# Changing a minibinder against a Cellulomonas thioredoxin family protein

The target is a thioredoxin family protein from Cellulomonas.

Target sequence: MLEIPGATTGAPIPRVTVVRSPACHLCDSALQTLGRLREVVALDVEVLEIGSEQGARLVAEHRPPMSPLVLLDDAFVSSGKLRVGHLIDLLRERGSDVHLAAVR

Starting binder sequence: SPNIKKLAEEVIDIVKANDFDDAVKFMAGMSLRTLIKLAKELKKEIKKQPKKKQKIIQKIINFLNAYDEKGVEKSFKKLKKFMEEEYKKQNQ

Modelled complex:
């Protein structure tokens, strides 16, 4: 398990939402990266097509200039190339709201 | 336990894209046990990679091996510097 400082026992698993377009190489790359990240971080990954009702609503709300649209718990993360380092920073910030019990 | 092949694939792909900050952040969150396994897996895969990338991946392997052997916490910022320096040499 990738250590995210401040993660709490019993806290909801972070949700990553990806709104993808058809025939989208950056969407494929983002999903591959998320699949690999899930090997070390407990993540709930939701994939929506841009043409679906929910996908369209999210695009209307966030107005991303590119696909894919990526959200963490409804907060904007990126559009276009998913930078895994940025997502990791956000996951650590989410965990830092809970004081990590350092090994003493 | 994590699928070490998938983790190594991601590290290699990030290095091939020259996203060294992302590579360091991805590795820095792994447990010591996972980093030890990652170094071994990278060693298996390194010869399959382009020669210029082999040199950068070798810096990762050397760092992870020294990290493991000493039991001393090392800044992954130094690893980022090592990768960037090798990349700059290749582009002179």

Every structure and binding outcome here is a computed prediction, and none has been measured in the laboratory.

## Aspartate 13 to glutamine

Asp13, in the binder's first helix, forms a salt bridge with the target's Arg36. With glutamine in its place, predicted affinity decreases sharply, and no reliable binding mode emerges. An amide can form hydrogen bonds but has no charge, so the arginine probably needs a well-placed carboxylate here. The starting design remains the current lead.

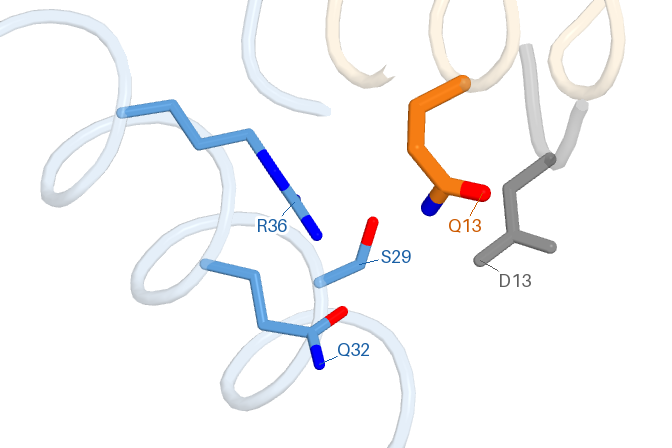
Aspartate 13 to glutamine, with the old side chain in gray, the new one in orange, and target residues Ser29, Gln32 and Arg36 in blue. These views use one predicted model apiece and draw its polar contacts as dashes; only those that persist from model to model count as bonds in the text.

## Glutamine 90 to glutamate

The binder's Gln90 lies in its fifth helix and makes no lasting contact with the target. The glutamate candidate is predicted to bind worse and is set aside. Its position on the target is uncertain, and the contacts do not explain the loss.

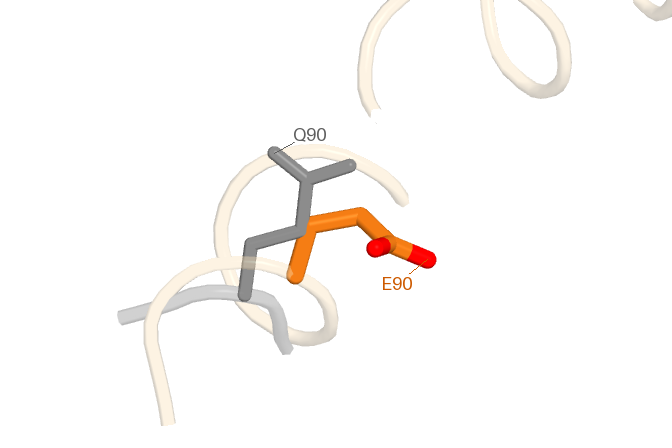
Glutamine 90 to glutamate, with no target residue near enough to draw.

## Asparagine 3 to leucine

In the binder's opening loop, Asn3 rests against the target's Glu39 and hydrogen bonds to it through the backbone. Leucine brings a large decrease in predicted affinity and is not kept. The complex is no longer well defined. Leucine has the same backbone groups, so the small polar side chain may matter for shaping the loop that presents them.

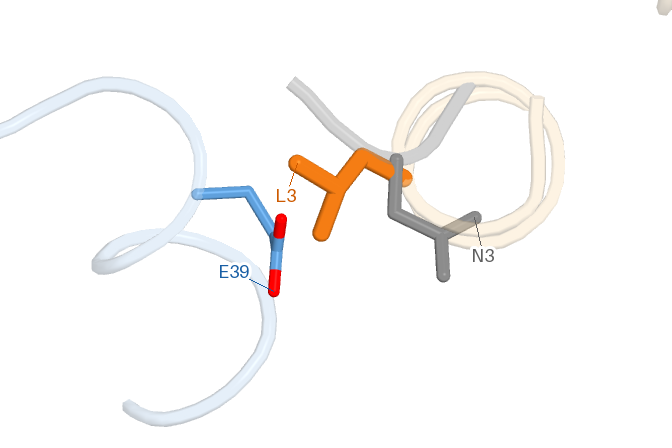
Asparagine 3 to leucine, overlaid on the earlier pose beside the target's Glu39.

## Aspartate 19 to glutamate and glutamate 69 to glycine

Both changes fall in binder loops. Asp19 forms a salt bridge with the target's Lys81, while Glu69 has no regular partner on the target. Predicted affinity increases, and this candidate becomes the current lead with both changes.

Glu19 keeps the bridge to Lys81 and also lies against the target's Arg83, pairing with its charge. The extra methylene group plausibly lets the carboxylate reach both basic residues. Gly69 makes no lasting contact, but because the changes come together, neither can take sole credit.

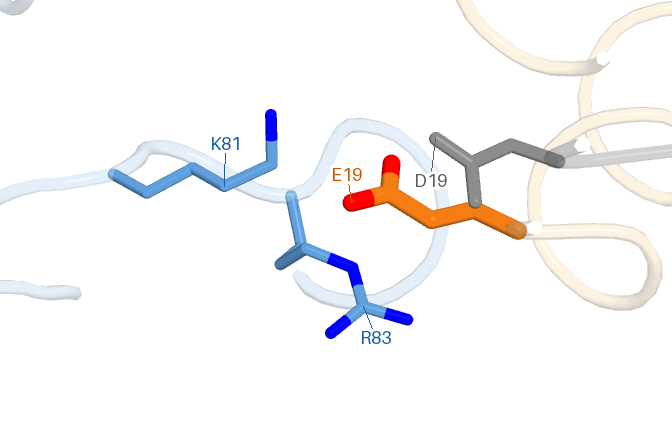
Aspartate 19 to glutamate, with the target's Lys81 and Arg83.

## Leucine 7 to serine

Leu7, in the binder's first helix, sits against Glu39 and Val40 of a target helix. The serine candidate is predicted to bind far worse, so leucine stays. No dependable arrangement of the two proteins results. Serine is small and polar, and probably cannot cover the valine and the carbon stem of the glutamate as leucine does.

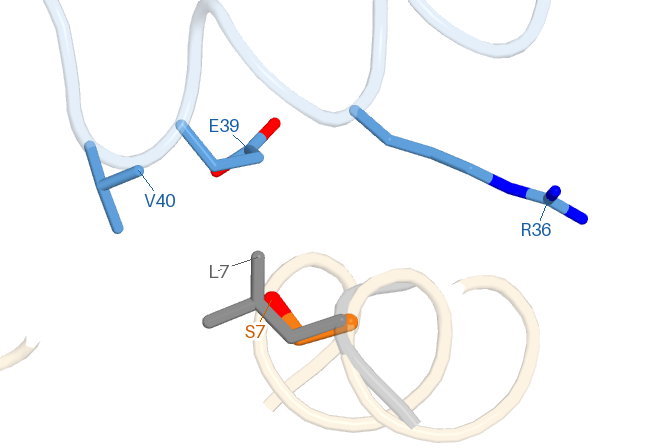
Leucine 7 to serine, placed on the earlier pose near the target's Arg36, Glu39 and Val40.

## Isoleucine 14 to phenylalanine

Further along the same binder helix, Ile14 only grazes the target's Val84. Phenylalanine causes a steep decrease in predicted affinity, and the current lead is unchanged. The candidate has no clear placement on the target. A light contact need not mean spare room, and the rigid ring may crowd either the interface or the binder's own helices.

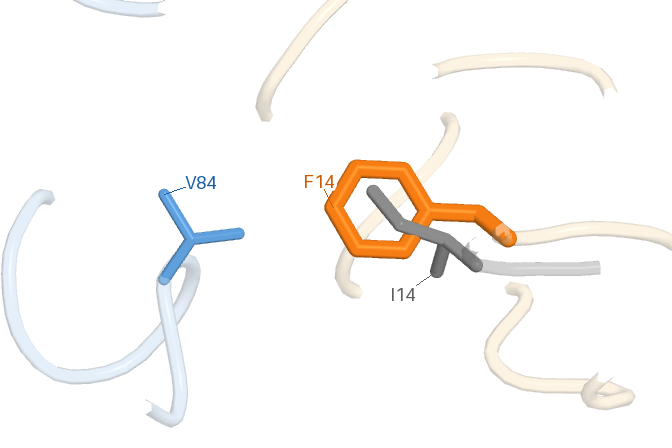
Isoleucine 14 to phenylalanine, next to the target's Val84.

## Lysine 6 to leucine

Lys6, in the binder's first helix, lies along the target's Glu39 and forms a salt bridge with it. With leucine here, predicted affinity increases greatly, and the change joins the current lead.

Leu6 still rests on Glu39, although the salt bridge is gone. Elsewhere, the binder's Asp22 loses its hydrogen bond to the backbone of the target's Gly85. These contacts alone do not account for the gain. One possibility is that an exposed salt bridge contributes little in water, while leucine offers similar packing from a less flexible side chain that suits a helix.

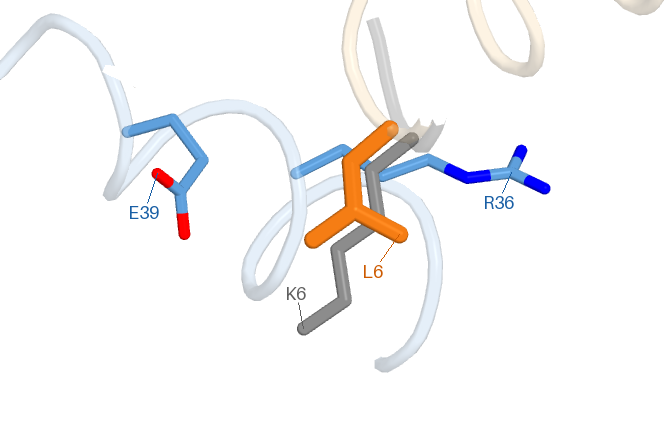
Lysine 6 to leucine, with the target's Arg36 and Glu39.

## Glutamate 19 to serine

The binder's loop residue Glu19 pairs with the target's Lys81 and Arg83 and leans against the arginine. The serine candidate is predicted to bind much worse, and glutamate is retained. No convincing complex is found. Short, neutral serine cannot form the salt bridges that aspartate and glutamate make here, which suggests that this basic target loop needs an acidic partner.

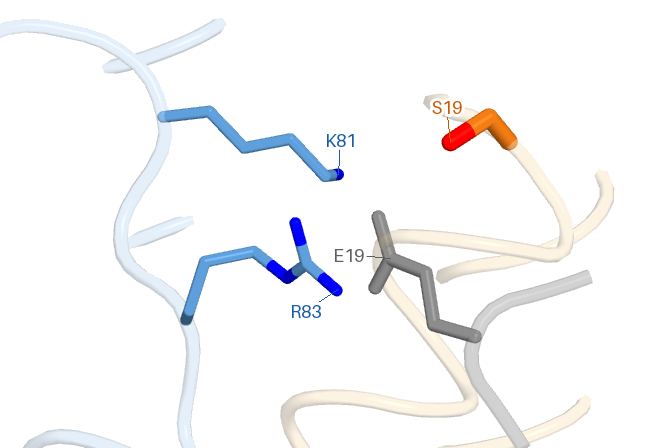
Glutamate 19 to serine, superimposed on the earlier pose with the target's Lys81 and Arg83.

## Glutamate 10 to leucine and aspartate 22 to proline

Glu10, in the binder's first helix, lies against the target's Thr33 and Arg36, with a hydrogen bond to the former and a salt bridge to the latter. Asp22, in the binder's second helix, contacts the target's Arg83, Val84 and Gly85 and pairs with the arginine's charge. Predicted affinity decreases greatly, and neither change is kept.

The new contacts cannot be assigned reliably. Each change removes a carboxylate facing an arginine, and proline may also distort the helix, so either or both could be responsible.

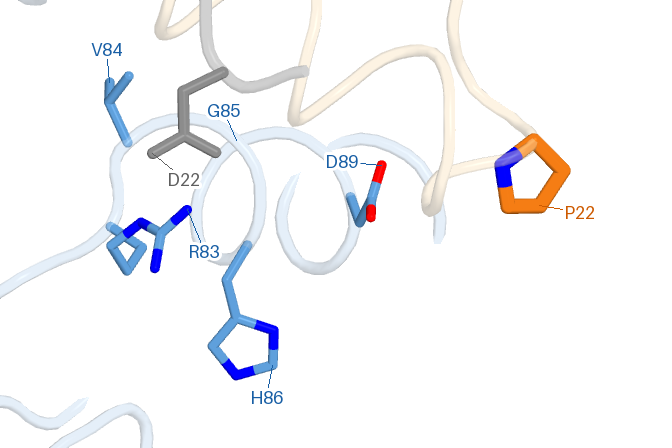
Aspartate 22 to proline, overlaid on the earlier pose near the target's Arg83, Val84 and Gly85.

## Leucine 7 to phenylalanine and glutamate 9 to glutamine

In the binder's first helix, Leu7 covers the target's Glu39 and Val40, and Glu9 forms a salt bridge with the target's Arg36. This candidate is predicted to bind far worse than the current lead and is dropped. It settles into no trustworthy pose. Phenylalanine may be too bulky for the spot that leucine fits, and glutamine gives up a charge, but their effects cannot be separated.

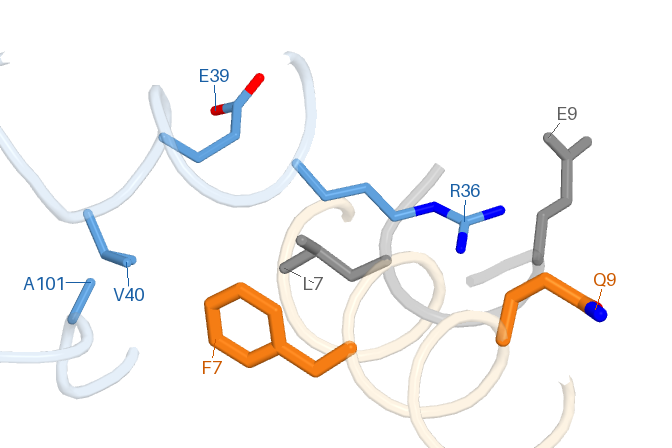
Leucine 7 to phenylalanine and glutamate 9 to glutamine, with the target's Arg36, Glu39 and Val40.

## Leucine 7 to aspartate

Here aspartate replaces the binder's Leu7, which rests on the target's Glu39 and Val40. A large decrease in predicted affinity follows, so leucine again stays. The binding mode is unresolved. Aspartate removes nonpolar surface and would put a negative charge beside Glu39. Together with the serine and phenylalanine candidates, this points to a preference for a medium-sized aliphatic side chain.

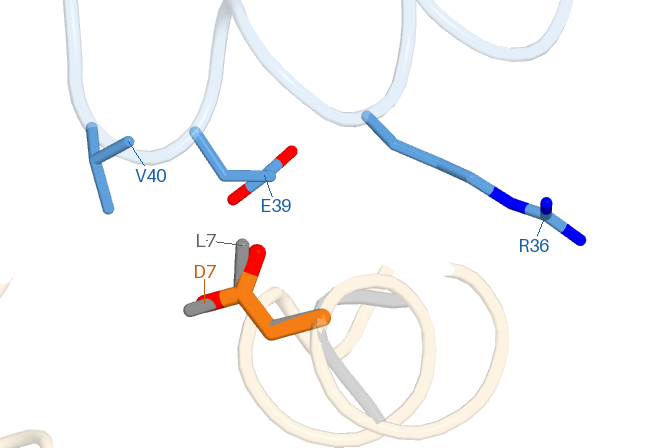
Leucine 7 to aspartate, set on the earlier pose beside the target's Arg36, Glu39 and Val40.

## Serine 31 to methionine and threonine 34 to glycine

Ser31 lies in a binder loop and Thr34 in the third helix just after it, and neither touches the target consistently. The pair is predicted to bind much worse and is not carried forward. There is no reliable complex, and the earlier contacts offer no explanation. Serine often caps the start of a helix and glycine tends to loosen one, so the cost may lie in the binder's fold.

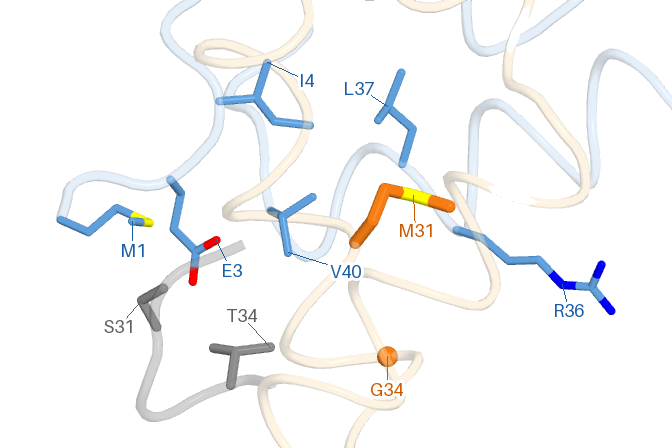
Serine 31 to methionine and threonine 34 to glycine, overlaid on the earlier pose with target residues including Met1, Leu37 and Val40.

## Aspartate 22 to tyrosine

The binder's Asp22 fits against the target's Arg83, Val84 and Gly85, where a loop runs into a helix, and forms a salt bridge with Arg83. Predicted affinity decreases steeply with tyrosine, leaving the current lead as it is. The candidate cannot be placed with confidence. A large neutral ring probably suits this close, charged site poorly, a reading consistent with the candidate that carries proline here.

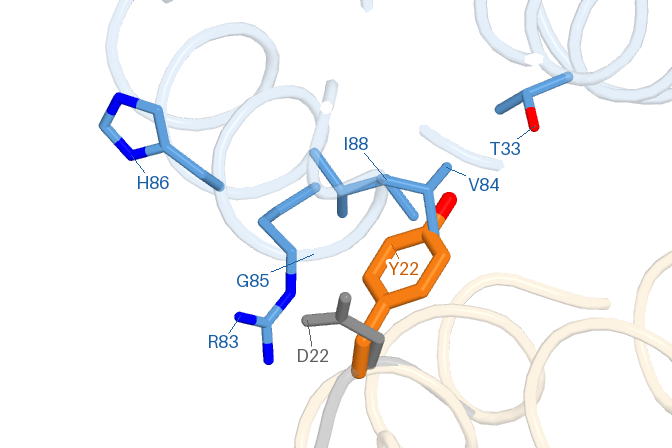
Aspartate 22 to tyrosine, placed on the earlier pose among target residues including Arg83, Val84 and Gly85.

## Methionine 30 to alanine and glycine 69 to arginine

Met30 and Gly69 occupy binder loops, without persistent target contacts. The candidate with both changes is predicted to bind far worse, and both are discarded. Its pose is uncertain, and no direct contact accounts for the result. Lost internal packing or an altered loop shape might be the cause.

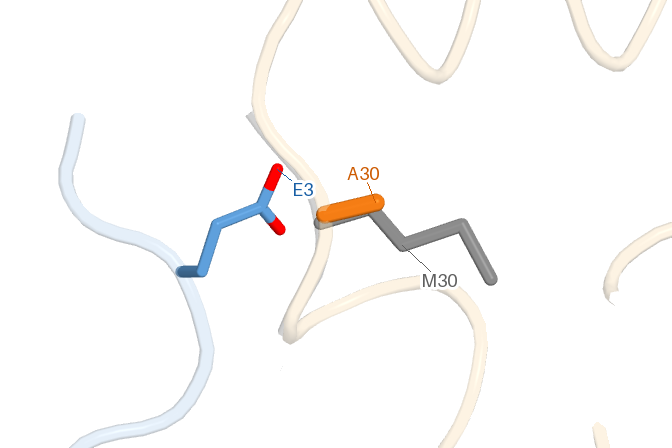
Methionine 30 to alanine, superimposed on the earlier pose near the target's Glu3.

## Glycine 29 to leucine and isoleucine 36 to lysine

Gly29, at the end of the binder's second helix, just brushes the target's Arg92. Ile36, in the binder's third helix, has no stable target contact. Predicted affinity increases, and both changes pass into the current lead.

Leu29 nestles against the target's Val40, Val41 and Ile88, while Lys36 gains no regular partner. The binder's Asp22 recovers its hydrogen bond to the backbone of the target's Gly85 and stops packing against Arg83, though that salt bridge remains. Covering a nonpolar patch that glycine cannot reach is a likely benefit, but no candidate tests Leu29 without Lys36.

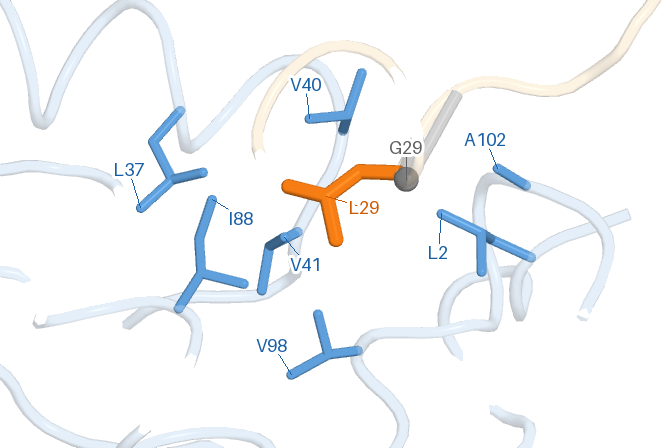
Glycine 29 to leucine, with target residues including Val40, Val41 and Ile88.

## Aspartate 13 to glutamate and lysine 25 to leucine

The binder's Asp13 pairs with the target's Arg36. Lys25, in the binder's second helix, stretches across the target's Gly85, Ile88 and Asp89 and forms a salt bridge with the aspartate. Predicted affinity decreases sharply, and neither change is adopted.

Glu13 makes only glancing contact with Arg36, and Leu25 keeps Gly85 and Ile88 but loses Asp89. The binder's Asp22 also loses a hydrogen bond to the backbone of the target's Val84, and its Leu29 parts from the target's Val41. Either missing salt bridge could contribute. Glutamate preserves the charge at position 13, so side-chain length seems to matter for that pairing too.

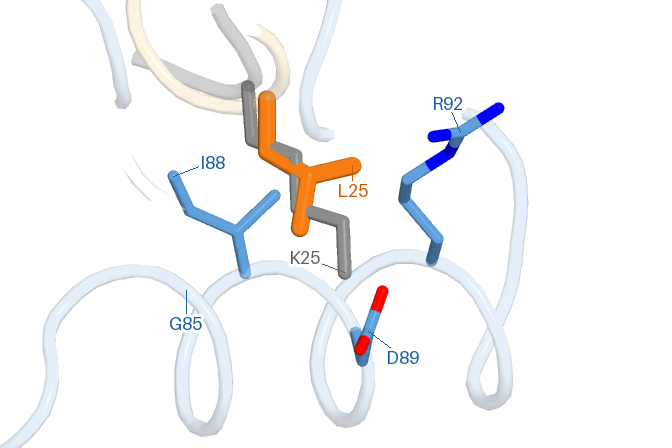
Lysine 25 to leucine, with the target's Gly85, Ile88, Asp89 and Arg92.

## The resulting design

The best design overall is predicted to bind far better than the start, with a confidently modelled interface. It carries lysine 6 to leucine, aspartate 19 to glutamate, glycine 29 to leucine, isoleucine 36 to lysine and glutamate 69 to glycine.

Final binder sequence: SPNIKLLAEEVIDIVKANEFDDAVKFMALMSLRTLKKLAKELKKEIKKQPKKKQKIIQKIINFLNAYDGKGVEKSFKKLKKFMEEEYKKQNQ

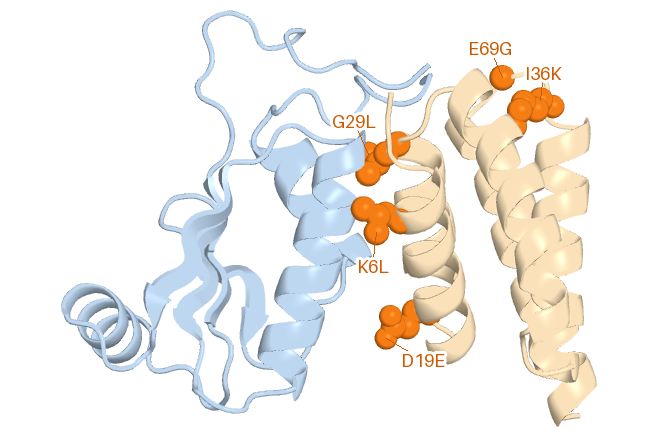
The whole final complex, with the target in pale blue, the binder in pale orange and the side chains that differ from the start as orange spheres.

## What this target wants from a binder

The predictions favor acidic side chains facing the target's basic residues. The binder's Glu9, Glu10 and Asp13 surround the target's Arg36, with the most direct evidence for aspartate at position 13. At binder position 19, glutamate reaches both Lys81 and Arg83 of the target. At position 22, a compact aspartate pairs with Arg83 and hydrogen bonds to the target backbone at Val84 and Gly85. The charges are reversed at the binder's Lys25, which meets the target's Asp89.

They also favor leucine at binder positions 6, 7 and 29, together covering the target's Glu39, Val40, Val41 and Ile88, although the support for Leu29 comes from a paired change. Asparagine is preferred to leucine at binder position 3. The binder's Pro2, Phe26 and Ser31 complete the modelled interface, touching the target's Glu39, Leu37 and Met1 respectively.

The predictions disfavor neutralizing the binder's interface acids, putting small polar or charged residues at position 7, and adding aromatic bulk at positions 14 or 22. They also argue for care away from the interface, where changing residues with no lasting target contact can still decrease predicted affinity.